Designing a minibinder against NosL

The target was NosL from Sutterellaceae, possibly a single domain of it.

Target sequence: MNSTGHYRRMLCAAGAAGLVLTLTGCSEKSEVPVKPVVLGAHDRCALCGMVITNYEGPKAELFLKGVAEPVKFCSGRDAFTFALQPENARRLTGFFVQSADTDPKAPVTAESFLDARKAFFVVGGRFEGVMGAEPAAFADKTAAEKFIQAWGGRIVRFEEVTLEAL

Starting binder sequence: NFKIKKKKTKKDKIIQNFQILIFNFIMYIKFRKEYKKAKKKLNKHIQEGGEEDEEIEDQYFFAKSQYKTSLYKLKSSIRKFIKLVA

Structure prediction before any mutation:
Amino acid sequence: MNSTGHYRRMLCAAGAAGLVLTLTGCSEKSEVPVKPVVLGAHDRCALCGMVITNYEGPKAELFLKGVAEPVKFCSGRDAFTFALQPENARRLTGFFVQSADTDPKAPVTAESFLDARKAFFVVGGRFEGVMGAEPAAFADKTAAEKFIQAWGGRIVRFEEVTLEAL
Amino acid sequence: NFKIKKKKTKKDKIIQNFQILIFNFIMYIKFRKEYKKAKKKLNKHIQEGGEEDEEIEDQYFFAKSQYKTSLYKLKSSIRKFIKLVA
């Protein structure tokens, strides 16, 4: 169940005496769990405009407060660049990214995405996605450590991925 | 099972980064135009004394986000291209 996200809470209060009972109705806030969606054949990256499934590399989806549909990206790099803008960071409600060890020929389904906030990332190495250096995501630290042996870099957590690391 | 992109020559990197720069410029122009349109729509709604509208405000915020991010990407790709060809 989505919160209505009434940015006009003070206007709901200022919506006159007749709306006092509606404030009681507006007080019921619930967070609907967000989950990644299947990427369609015509879905385009929100930042580069490319048809996402035409290119190899990890894909990403973001959810923002007040935006019903996920924001879709051709790479984790683009998704982080978007999410790390101050305007978006405060409104981020979900961030999903494919692991770097995802079979590139497999369909991009909801199950192929990791919750980025729980993932391990390798940055600063030689791994590249469609838009350049890619923060390689992994479900567990052991996979990330093995990846470093081949590609270099260092392991960071979601909160440690910065625009400078990209 | 890693999806691994092969390493690129310097010439390949220059071409790739120039293409990225051009795409970022095009997207910056597009998102700047869409942001101005969304801002004008929001301002007109407010000026007409309309009730607050979550959809108009959310469209404005999203367009602003795309614009700001596209500007950052354009500046970053210009810097990277200059460094690469220097």

All structures and effects on binding described here were predicted by computer, and none was measured.

The Lys83→Arg mutant was predicted to bind about as well as the starting design, which remained the running best. Position 83, in the binder's second helix, made no lasting contact with the target as either residue. Near the binder's N-terminus, Lys5 replaced Ile4 against target Trp151, but the edit itself only exchanged one positive side chain for another away from the interface.

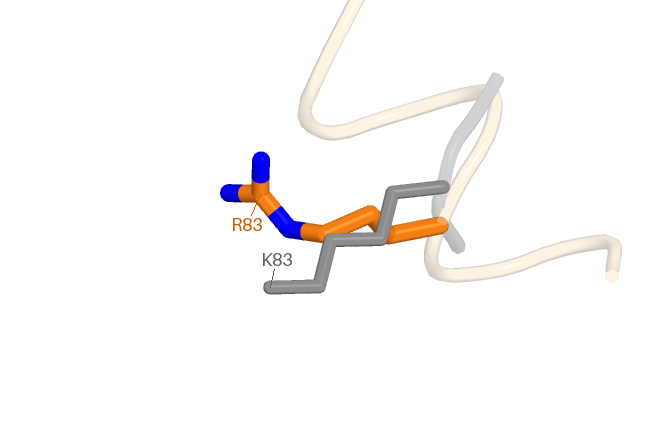
Binder Lys83→Arg, with no target residue near enough to draw; in the close-ups, the old side chain is gray, the new one orange and target residues blue. These views use one predicted model apiece and draw its polar contacts as dashes; some don't hold up in repeat predictions, and the text doesn't count them.

In the Lys73→Gly mutant, the computed interaction with the target was greatly weakened. Lys73, in the second helix, had formed a salt bridge with target Asp78 and rested against target Thr81. With glycine, the binder could not be reliably placed on the target. Glycine offers neither charge nor a packing surface, and it destabilizes helices, so any of these could have contributed.

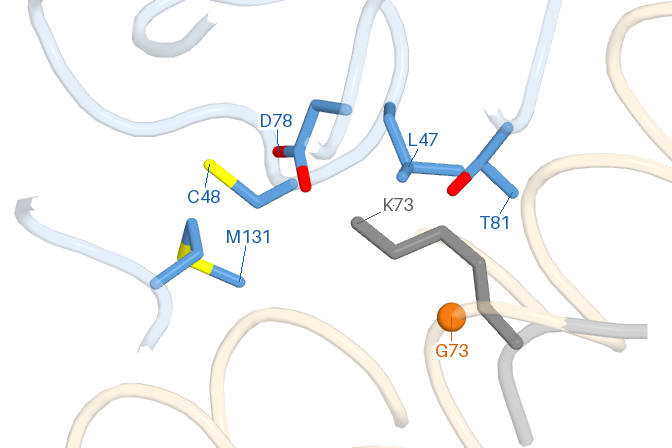
Binder Lys73→Gly, with target Leu47, Cys48, Asp78, Thr81 and Met131.

Thr69→Phe was predicted to be a large step back from the running best. Thr69 sat a turn earlier on the same helix, among target Leu47, Thr81, Phe82 and Gln85. The mutant had no dependable binding arrangement. An aromatic ring was probably too large for a space that threonine already filled, however hydrophobic some of its neighbors were.

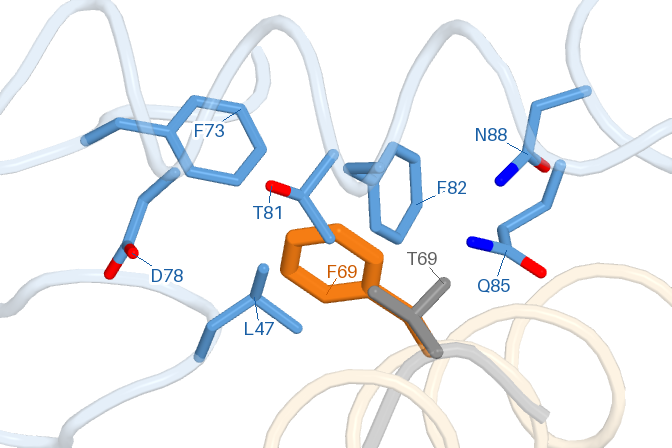
Binder Thr69→Phe, overlaid on the earlier pose, near target Leu47, Thr81, Phe82 and Gln85.

Next to the running best, the Ser65→Ala mutant was expected to bind about equally well, and it was not kept. Ser65, in the second helix, lay against target Phe82 and hydrogen-bonded to target Asn88. Alanine retained the packing and gave up the hydrogen bond, suggesting that the hydroxyl brought little net benefit.

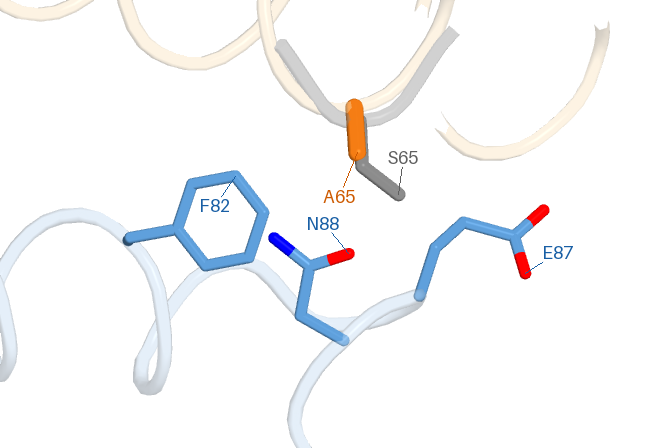
Binder Ser65→Ala, with target Phe82, Glu87 and Asn88.

Carrying Phe61→Lys, the binder was predicted to be far weaker than the running best. The ring of Phe61, also in the second helix, had lain against target Glu87 and Arg91, whose side chains offer nonpolar stems as well as charged tips. Lysine might in principle have paired with the glutamate, but the mutant's position on the target became uncertain. The broad, flat ring apparently mattered more.

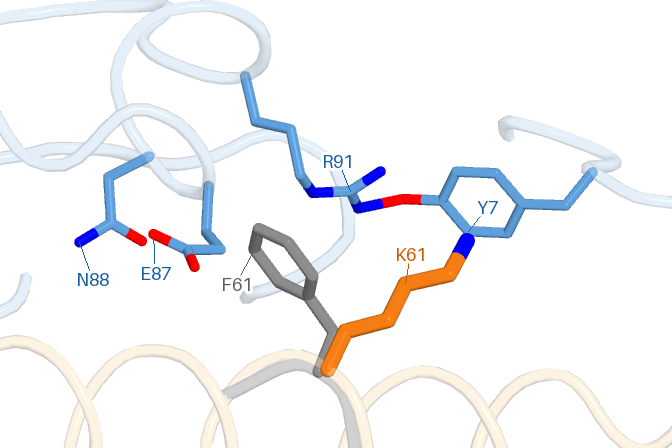
Binder Phe61→Lys, overlaid on the earlier pose, near target Glu87, Asn88 and Arg91.

For Glu52→Gln, predicted binding was on par with the running best, which stayed in place. This residue lay in the loop between the binder's helices and did not consistently reach the target in either form, so removing its charge disturbed no interaction.

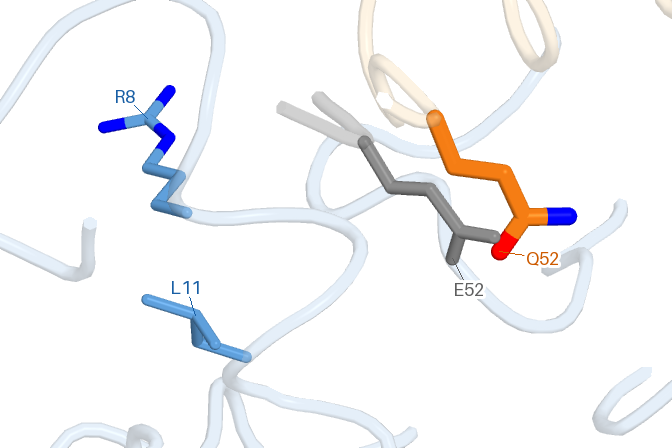
Binder Glu52→Gln, with target Arg8 and Leu11.

The Ser65→Thr mutant was modelled, and the edit came out as highly detrimental. Where serine had met target Phe82 and Asn88, threonine gave no trustworthy complex. It keeps the hydroxyl but adds a methyl group, branching close to the backbone. Since alanine had been tolerated, the likely problem was lack of room, perhaps compounded by threonine's poorer fit to a helix.

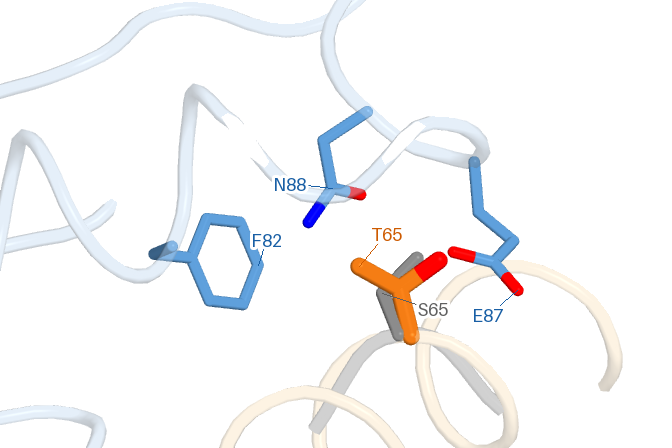
Binder Ser65→Thr, overlaid on the earlier pose, near target Phe82, Glu87 and Asn88.

In the Phe61→Glu mutant, the predicted interaction was much weakened. The ring that had covered target Glu87 and Arg91 was gone, and no reliable pose emerged. Both a positive and a negative replacement had now fared badly, which pointed to lost aromatic packing rather than the sign of the charge.

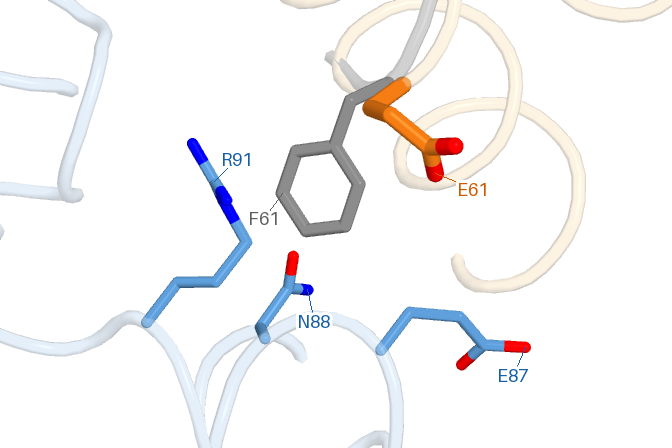
Binder Phe61→Glu, overlaid on the earlier pose, near target Glu87, Asn88 and Arg91.

Gln16→Trp was a large predicted improvement and became the running best. Gln16, in the first helix, had made no persistent contact, whereas tryptophan settled against target Tyr55 and Val130. Its large ring system probably covered a hydrophobic patch that glutamine had left unused. The binder also shifted on the target: its Met27 reached target Gly49, and its Lys73 packed against target Asp78 instead of Thr81.

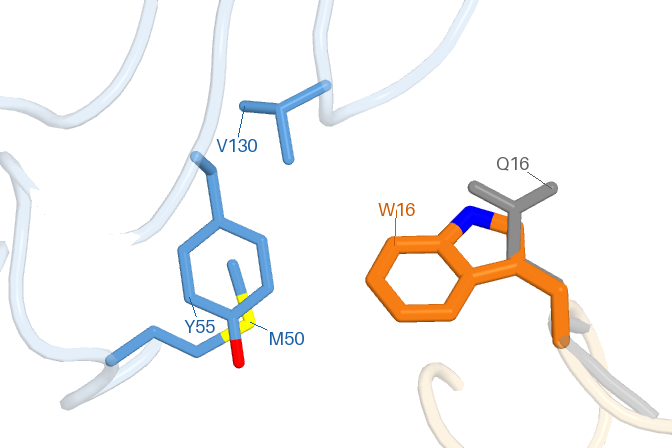
Binder Gln16→Trp, with the old binder overlaid on the new pose, beside target Met50, Tyr55 and Val130.

Compared with this new running best, the Glu55→Asn mutant was predicted to bind about equally well and was set aside. Binder Glu55, early in the second helix, only grazed target Gly18, and asparagine made no regular contact. The pose moved, but so marginal a contact seemed dispensable.

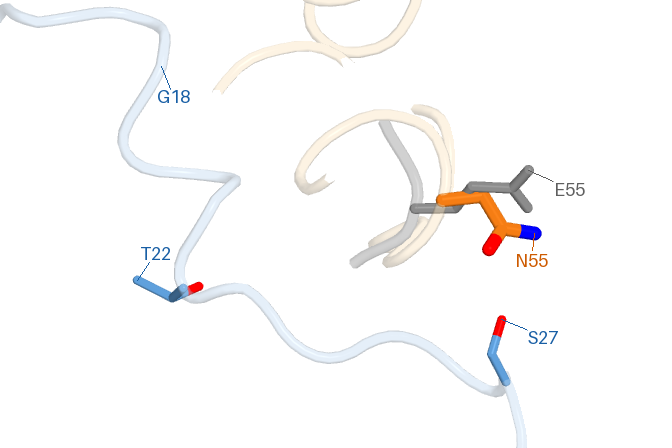
Binder Glu55→Asn, with target Gly18, Thr22 and Ser27.

With Phe62→Met, the binder was expected to be weaker than the running best. Phe62, in the second helix, fitted against a hydrophobic cluster of target Leu64, Val71 and Phe82, of which methionine kept only Phe82. The binder moved, its Trp16 leaving target Tyr55 and its Met27 leaving target Leu47 and Gly49. New contacts, including binder Phe23 with target Cys48 and Met131, did not appear to compensate. A slender, flexible chain probably filled the site less well than a ring.

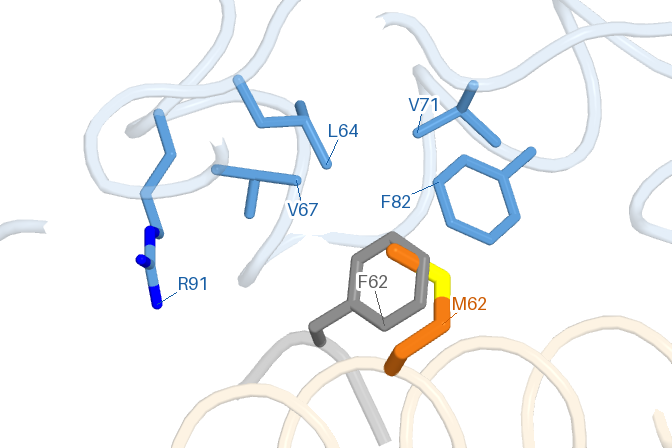
Binder Phe62→Met, with target Leu64, Val67, Val71, Phe82 and Arg91.

Ser65→Ala, now made alongside Trp16, gave a binder predicted to be tighter, and this became the running best. Both serine and alanine lay against target Phe82 and Gln85, so the contacts alone did not explain the gain. In this pose, however, serine already lacked its hydrogen bond to target Asn88. Replacing a possibly unpaired hydroxyl with a small, helix-favoring residue may therefore have helped, where earlier it had been an even trade.

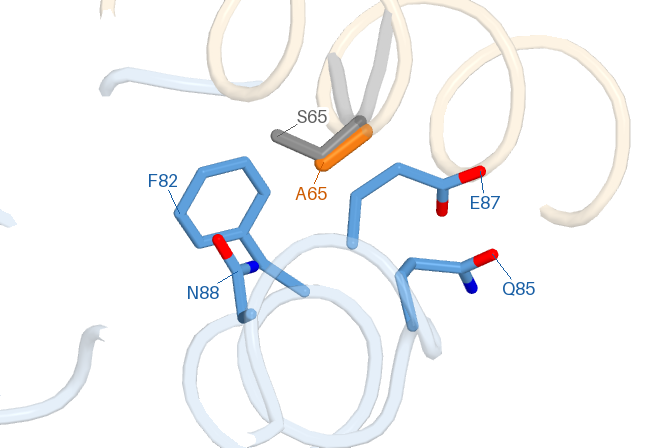
Binder Ser65→Ala, with target Phe82, Gln85, Glu87 and Asn88.

Modelling the Asn1→Gln mutant showed the edit to be inconsequential, and it was not carried forward. Asn1, at the tip of the binder's N-terminal loop, just brushed target Thr102, and the longer glutamine found no stable partner. This end of the chain probably contributed little.

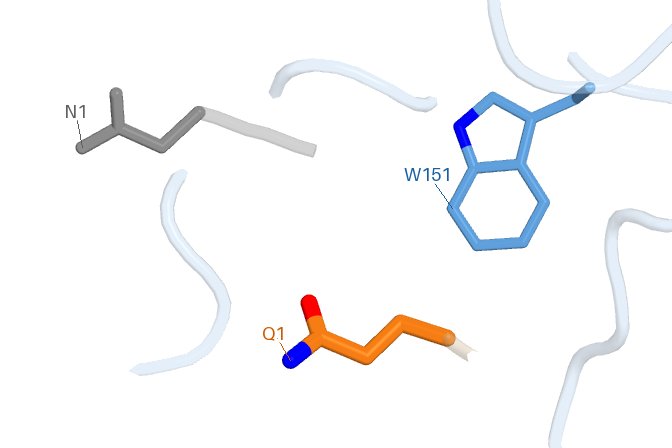
Binder Asn1→Gln, with the old binder overlaid on the new pose, near target Trp151.

In the Phe23→His mutant, the computed interaction was weakened. Phe23, in the first helix, rested on target Met50. Histidine kept that contact, touched target Cys48 and hydrogen-bonded to its backbone, and new polar contacts appeared elsewhere. However, binder Ile20, Met27 and Asp58 lost their packing against target Met131, Leu47 and Gly66, respectively. The smaller, more polar ring seemed to suit this hydrophobic surface less well, despite the added hydrogen bonding.

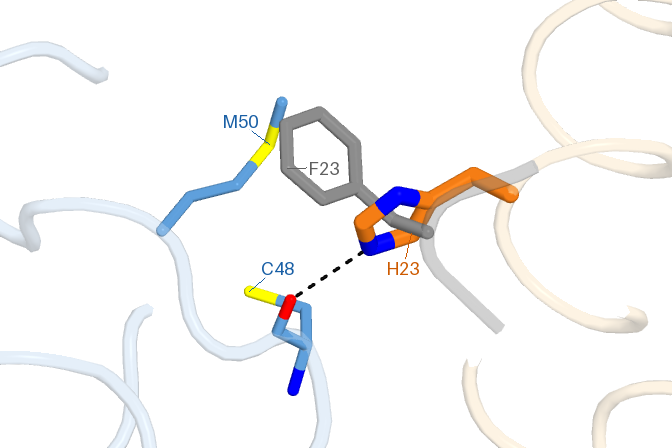
Binder Phe23→His, with target Cys48 and Met50.

Phe62→Met, made on the design carrying Trp16 and Ala65, was a large predicted regression. Here phenylalanine contacted target Leu64, Val67, Val71 and Phe82, while methionine reached only Val71 and Phe82. Despite some new packing elsewhere, binder Trp16 lost target Tyr55, binder Phe23 lost target Met50, and binder Asp58 lost its salt bridge to target Lys65. In both backgrounds, then, the ring appeared to help seat the whole binder.

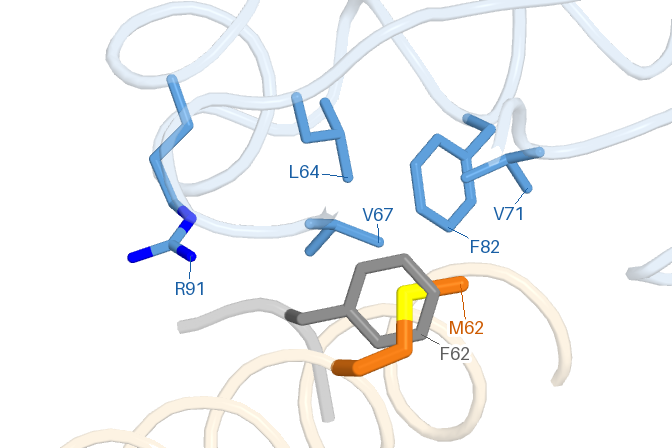
Binder Phe62→Met, with target Leu64, Val67, Val71, Phe82 and Arg91.

Beside the running best, the Lys7→Pro mutant was predicted to bind about as well, and it was not adopted. Neither residue at this position in the N-terminal loop held on to the target. The pose shifted, with binder Ile4 packing against target Tyr55 and hydrogen-bonding to the backbone of target Asn54, and binder Lys6 bonding to the backbone of target Glu128. These extra loop contacts brought no evident advantage.

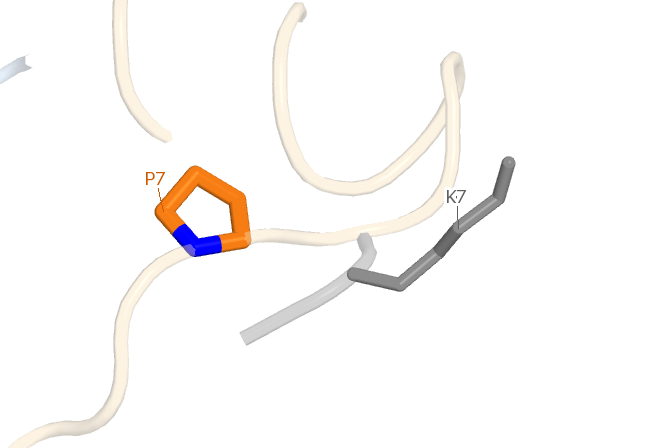
Binder Lys7→Pro, with the old binder overlaid on the new pose and no target residue near enough to draw.

Carrying Lys68→Arg, the binder was expected to be much the same as the running best, which was retained. Lys68, in the second helix, lay along target Glu87 and formed a salt bridge with it. Arginine preserved the bridge, hydrogen-bonded to target Gln85 and packed against target Pro86. Either positive side chain seemed to serve.

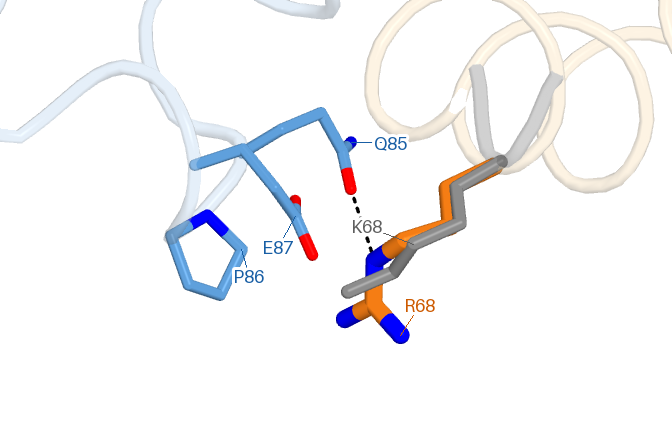
Binder Lys68→Arg, with target Gln85, Pro86 and Glu87.

The best design overall carried Gln16→Trp/Ser65→Ala. It was predicted to bind far better than the starting design, and its interface was modelled with confidence.

Final binder sequence: NFKIKKKKTKKDKIIWNFQILIFNFIMYIKFRKEYKKAKKKLNKHIQEGGEEDEEIEDQYFFAKAQYKTSLYKLKSSIRKFIKLVA

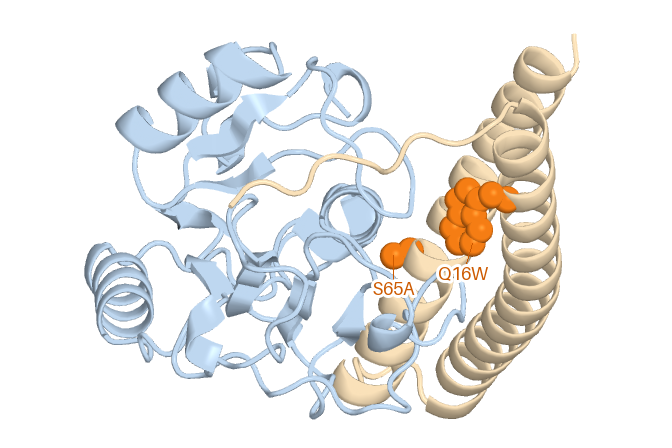
The final complex, with the target pale blue, the binder pale orange and the side chains at binder positions 16 and 65 as orange spheres.

Against NosL, the predictions favored large aromatic side chains on both binder helices. On the first, these were Trp16 against target Met50, Tyr55 and Val130, and Phe23 against target Met50. On the second, they were Phe61 across target Glu87 and Arg91, and Phe62 in the cluster of target Leu64, Val67, Val71 and Phe82. Near target Phe82, they favored compact residues, with alanine at binder position 65 and threonine at 69. They also favored keeping binder Lys73 opposite target Asp78, and accepted lysine or arginine at 68, opposite target Glu87. Binder Ile20, Met27, Phe31, Asp58, Lys64, Gln66 and Tyr72 also lined the modelled interface, but were never varied.

The predictions argued against either charge at binder position 61, methionine at 62, histidine at 23, glycine at 73, and added bulk at 65 or 69. The edits tried in the loops and at the margins made little predicted difference, and extra hydrogen bonds were no substitute for well-fitted hydrophobic packing.